# Minibinder mutations against UPF0260 protein BCS42_05685

The target is the bacterial UPF0260 protein BCS42_05685.

Target sequence: MNFWKTKTLPEMTTQEWESLCDGCAKCCLHKLEDEDTGNIYFTSIACRLIDLTSCRCTRYAERTQIIPDCLDLRQLETSQYHWLPVTCAYRLVHEGKELPMWHPLVSKNTASVEASGISIRSYARKELESDDIDDLEDFIIEWLE

Starting binder sequence: SEEARRRIYREILERRGVEFEGLEMIFVEREGDRYFLTVRRDGEMRSFELSEEELRRMRRELLRQ

Predicted starting complex, target first:
Amino acid sequence: MNFWKTKTLPEMTTQEWESLCDGCAKCCLHKLEDEDTGNIYFTSIACRLIDLTSCRCTRYAERTQIIPDCLDLRQLETSQYHWLPVTCAYRLVHEGKELPMWHPLVSKNTASVEASGISIRSYARKELESDDIDDLEDFIIEWLE
Amino acid sequence: SEEARRRIYREILERRGVEFEGLEMIFVEREGDRYFLTVRRDGEMRSFELSEEELRRMRRELLRQ
């Protein structure tokens, strides 16, 4: 039985909850909010803590202390889910939507994420610790089909 | 806005003979003081250096929105 269709996020076991992450790392991209509309725009500039080879945070346990804007997926409030990418399984489940066909739980193939070009590995650039990125709006990504 | 960005990107790419339809993603990259418009099609990236005029147009249109 497909647990992501029958359980809410709080009802999931740790193992089930961890399996929802597709490893794309889009949530580690720097984002901008349009103050008038509330729309969230993602940029190609990734958090300085990300390892773009593995697409994993290098300081996971400390990430919210080091990066104040980092989302803690275990403790998200309802108002924070729209800050997640539209392809994120945690957002999709929260919104009652289906997982995409390339998601490892659906495809039964952990390589399907990279094959579908979802991961930031191929396009993101990591923010350097000493960098001040003043023109972040220049780097907004347009995801097309 | 999303529509404004796509319109400007389309103009820049079409001037260079790049078809907008079928692109998977579009974003800007910076290398030093040089800026590039990068696109992905069929999993492959291509980059085109932006002129100062094109960069000014992009920024002006984005600010208007």

Every structure and outcome here comes from computational prediction and assessment of the interface, not from measurement.

## The first strand and second helix

What does M25L, in the binder's first strand, do?

Prediction: The mutant is far less likely to bind, by the model. M25 rests against target Y123 and W143, whereas with leucine the binder cannot be placed reliably. Methionine's flexible, unbranched chain may suit these rings better. The starting design remains the running best.

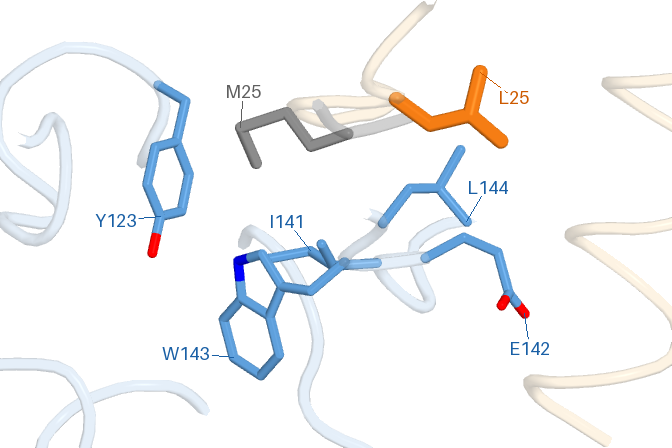
M25L overlaid on the earlier pose near target Y123 and W143, with the old side chain gray, the new one orange and target residues blue. Each close-up shows one of several predicted models, with close polar atoms joined by dashes; a bond that most other predictions lack is treated as absent in the text.

How does the neighbouring mutation I26A fare?

Prediction: Binding is about as likely as before, and I26 stays. Alanine loses the contact with target L144, which binder L23 picks up, but keeps the backbone hydrogen bond to target E142. That bond needs no particular side chain, which may explain the tolerance.

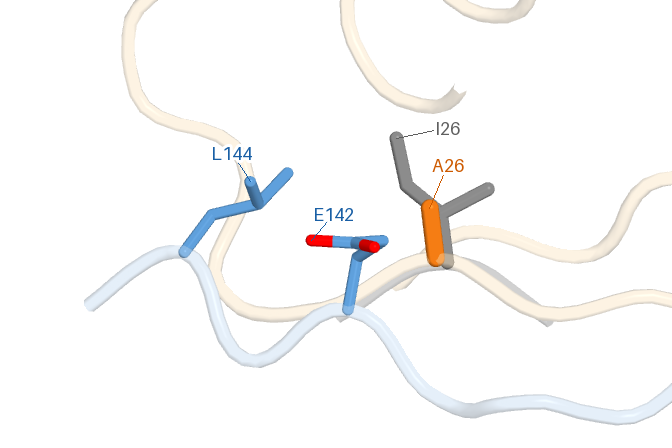
I26A beside target E142 and L144.

What follows from R59S, in the binder's second helix?

Prediction: The model makes binding much less likely, so R59 is kept. Arginine lies against target D138 and forms a salt bridge with it. Short, neutral serine makes no lasting contact, and binder V28 also loses its hold on target F139.

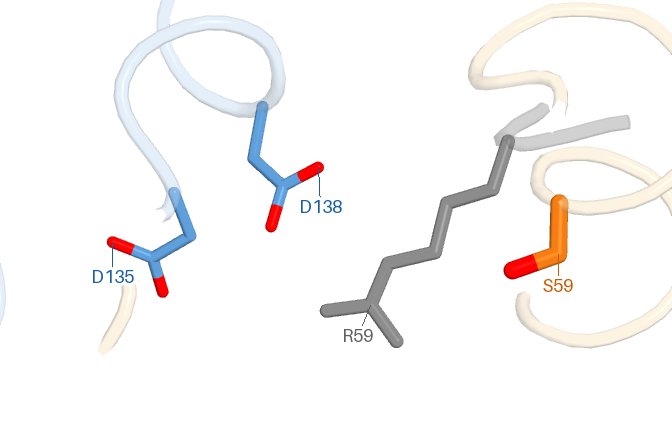
R59S near target D135 and D138.

Back on the first strand, what does F27D do?

Prediction: This mutant is far less likely to bind and is dropped. F27 sits against target Y123 and I141, while the aspartate version has no dependable bound arrangement. A charge is probably costly on this hydrophobic patch.

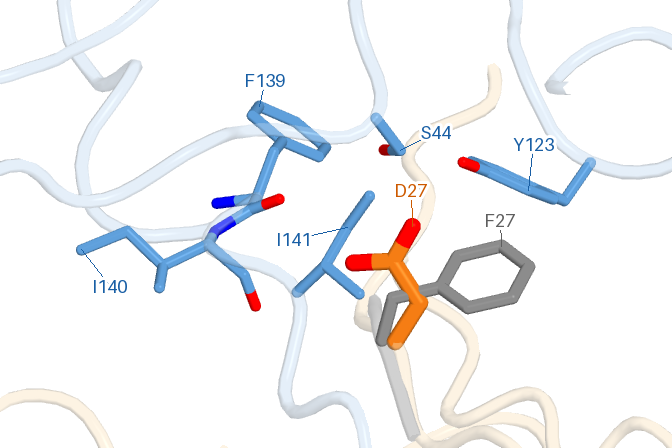
F27D overlaid on the earlier pose, near target Y123 and I141.

## The strands and their flanking helices

What happens when E29D, in the first strand, joins T38V, in the second?

Prediction: The mutant is more likely to bind, by the model, and becomes the running best. Binder position 29 trades a glancing contact with target F139 for one with R125, while position 38 has no consistent contact before or after. These contacts do not explain the gain, and neither mutation can be credited alone.

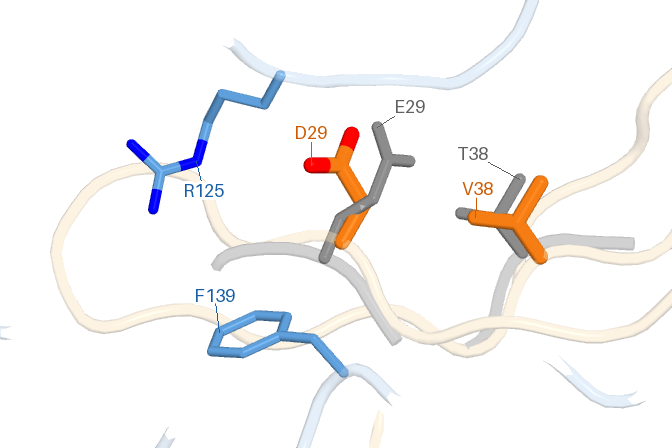
E29D and T38V, with target R125 and F139.

How do R5N, in the first helix, and R30W, in the first strand, fare together?

Prediction: The modelled chance of binding falls sharply, so both arginines stay. R5 touches target Y41 and I140 and forms a salt bridge with E142. R30, though near the positive target R125, pairs with D135 and leans on F139. The mutant cannot be positioned with confidence. Losing salt bridges to an acidic surface is a plausible cause, but either mutation could be responsible.

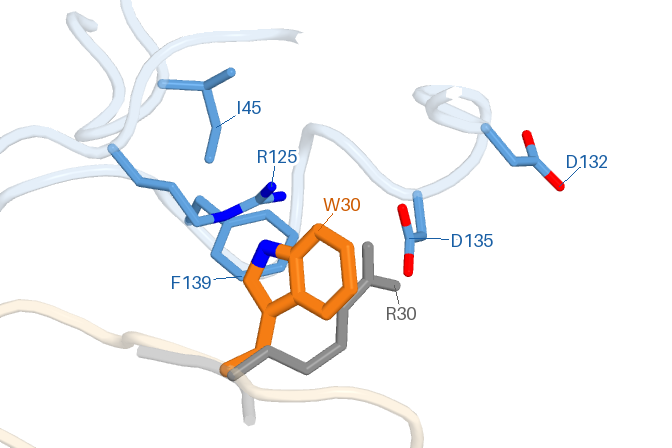
R30W overlaid on the earlier pose, near target R125, D135 and F139.

What does M25V do in the first strand?

Prediction: Binding becomes far less likely, and M25 is retained. Valine touches target I141 instead of Y123 and W143, apparently too short to reach the rings. Binder R5 and R6 also stop packing against target E142, and R6 loses a hydrogen bond to the target W143 backbone.

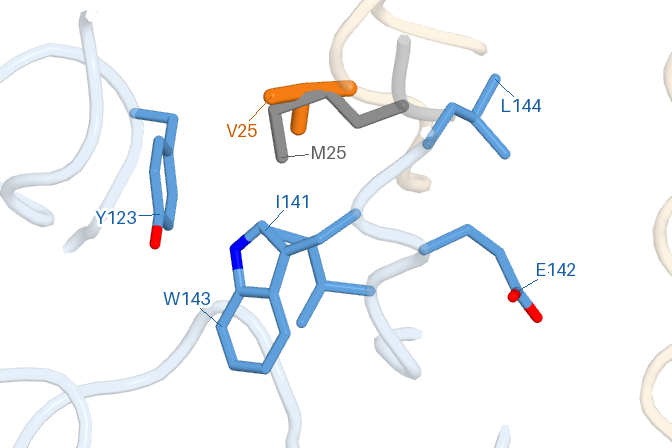
M25V among target Y123, I141 and W143.

What is the effect of R59N in the second helix?

Prediction: By the model, this mutant is much less likely to bind, and it is set aside. In the running best, R59 forms salt bridges with target D135 and D138, whereas asparagine holds neither. As with serine, binder V28 loses target F139. Both results suggest that polarity cannot replace arginine's reach and charge.

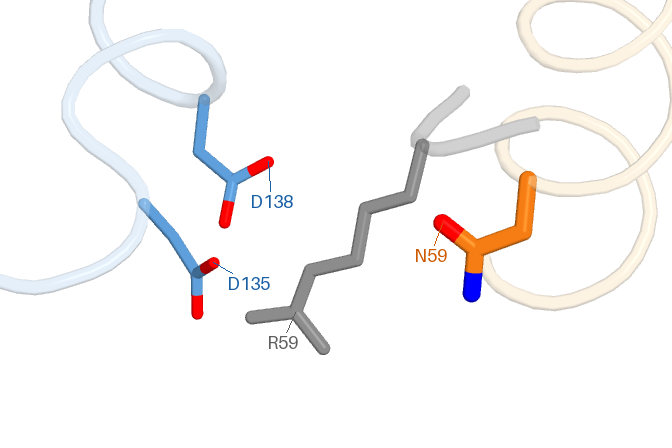
R59N near target D135 and D138.

How does M25L fare now that the binder carries E29D and T38V?

Prediction: It is less likely to bind than the running best, so methionine stays. Leucine keeps the contacts with target Y123 and W143, and binder R40 gains a hydrogen bond to target S122. However, binder R5 and R6 lose the same contacts as with valine. A branched side chain here may shift how the first helix sits.

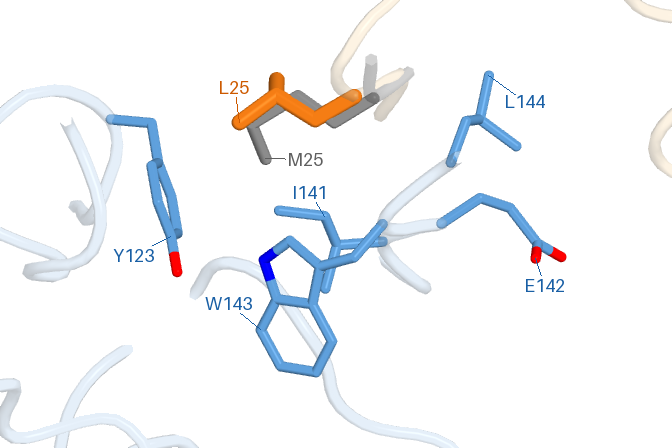
M25L beside target Y123 and W143.

What comes of F27Y in the first strand?

Prediction: The likelihood of binding is essentially unchanged, and F27 is kept. Either ring lies against target S44, Y123 and I141, supporting the idea that this patch suits an aromatic residue. Binder D29 now presses against target R125 and binder E31 forms a salt bridge with it, without a net benefit.

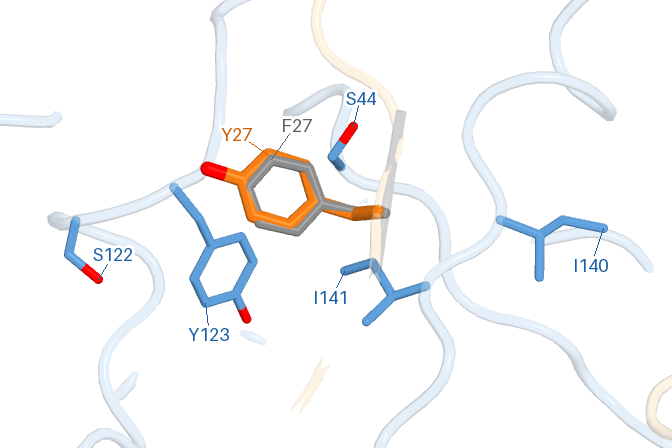
F27Y with target S44, Y123 and I141.

What does Q65F do at the binder's C-terminus?

Prediction: The model finds binding neither more nor less likely, and the mutation is not kept. Neither side chain engages the target consistently, so the added ring seems to have little to offer.

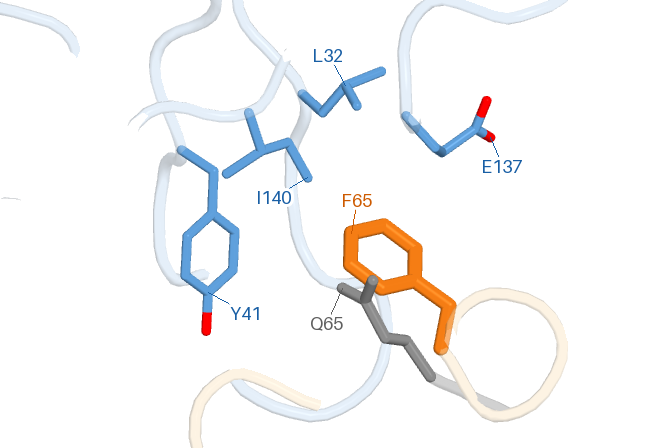
Q65F with target Y41, E137 and I140.

How does V28N, in the first strand, turn out?

Prediction: The mutant is far less likely to bind, and V28 remains. Valine nestles against target F139, while asparagine leaves the binder's placement uncertain. A polar amide probably suits that ring poorly, and asparagine also favors strands less than valine does.

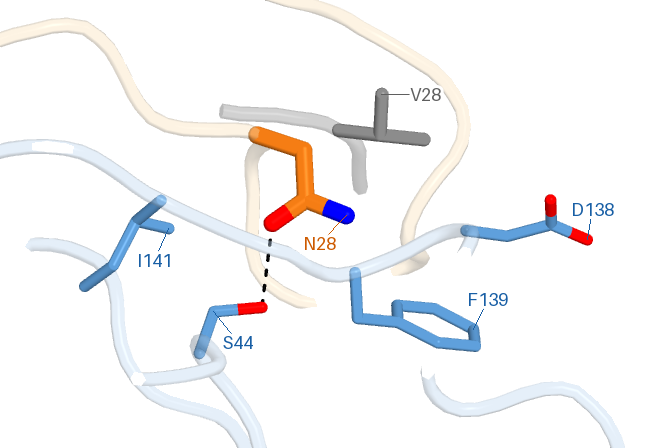
V28N overlaid on the earlier pose, near target F139 and I141.

## The first helix and the strand contacts

What does E2M, near the start of the first helix, do?

Prediction: Binding becomes more likely, by the model, making this the running best. E2 puts a negative charge near target E142, whereas methionine packs against both E142 and Y41. Relief of repulsion and new packing probably outweigh binder R5's lost packing against target Y41, I140 and E142.

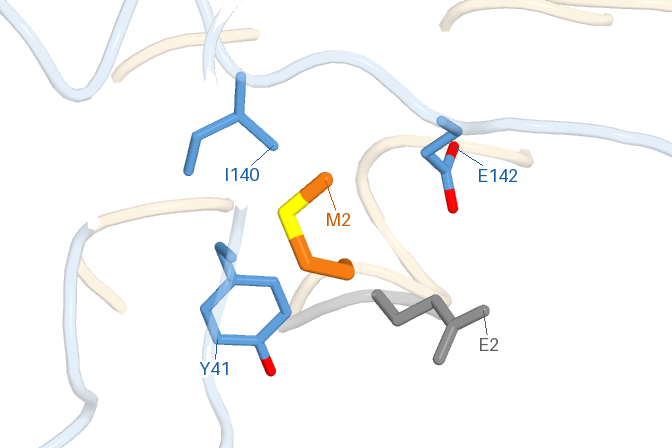
E2M with target Y41, I140 and E142.

Further along that helix, what about R7Q?

Prediction: This mutant is about equally likely to bind, so R7 stays. Neither residue makes a lasting target contact. Binder L63 gains contacts with target Y41 and I140, to no evident advantage.

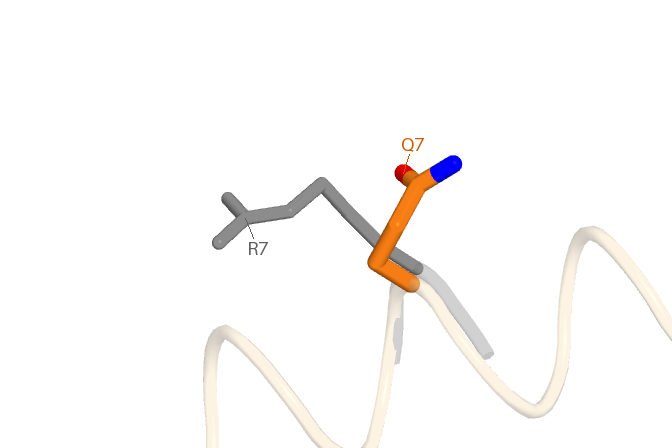
R7Q, with no target residue near enough to draw.

What happens when M2Q, in the first helix, accompanies R40Y, in the second strand?

Prediction: The pair makes binding much less likely and is discarded. Glutamine only grazes target Y41 and E142, where methionine packs. Tyrosine merely brushes target G117, losing arginine's packing and its hydrogen bond to that backbone. New packing by binder R5 and R6 does not compensate, and the two mutations' effects cannot be separated.

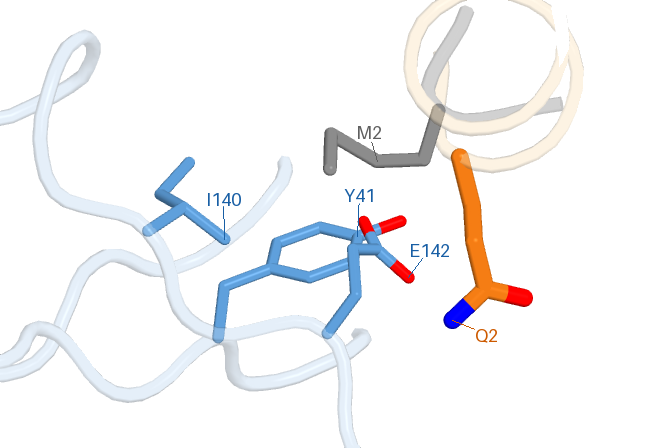
M2Q near target Y41, I140 and E142.

How does Y9E, in the first helix, fare?

Prediction: By the model, the mutant is more likely to bind, and it becomes the running best. Y9 only skims target I140 and E142, so there is little packing to lose. Yet glutamate sits near the like-charged E142, which should be unfavorable. The contacts leave this gain unexplained.

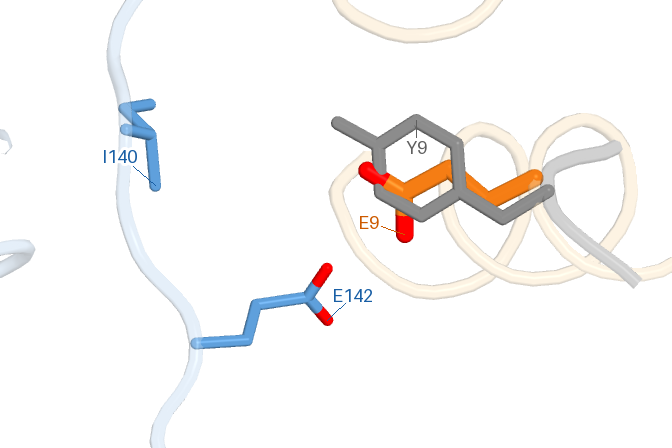
Y9E beside target I140 and E142.

What results from M2Y, in the first helix, with E24V, in the first strand?

Prediction: Binding is far less likely, and neither mutation is carried forward. M2 now rests against target Y41, I140 and E142, while E24 makes a backbone hydrogen bond with target L144. No trustworthy complex emerges for the mutant. Tyrosine may be too bulky, or valine may disturb the strand pairing, but neither is tested alone.

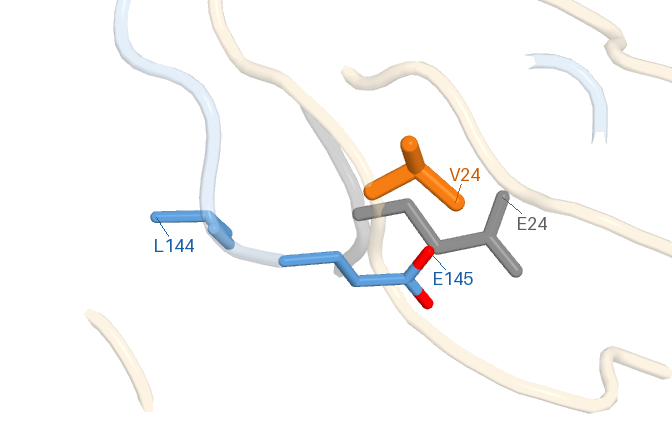
E24V overlaid on the earlier pose, near target L144 and E145.

## The whole interface

The overall best design carries E2M, Y9E, E29D and T38V. By the model, it is far more likely to bind than the starting design.

Final binder sequence: SMEARRRIEREILERRGVEFEGLEMIFVDREGDRYFLVVRRDGEMRSFELSEEELRRMRRELLRQ

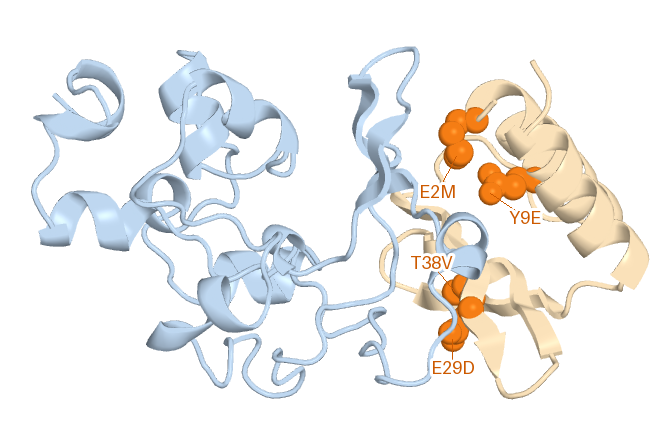
The final complex, with the target pale blue, the binder pale orange and side chains that differ from the start as orange spheres.

The predictions favor a binder strand whose positions 24 and 26 pair with the backbone of target L144 and E142. Along that strand, they favor methionine at 25 against target Y123 and W143, an aromatic ring at 27 against Y123 and I141, and hydrophobic valine at 28 against F139. Binder position 26 tolerates alanine.

Around the strand, they favor arginine at 59 for target D138 and methionine at 2 for the surface around target Y41. Binder R5, R30 and R40 also appear worth keeping, although each is changed only alongside another mutation. Binder E9 and the D29 and V38 pair are favored without a clear structural reason.

The changes to avoid, by the model, are leucine or valine at binder position 25, a small acidic residue at 27, a polar amide at 28 and short neutral side chains at 59.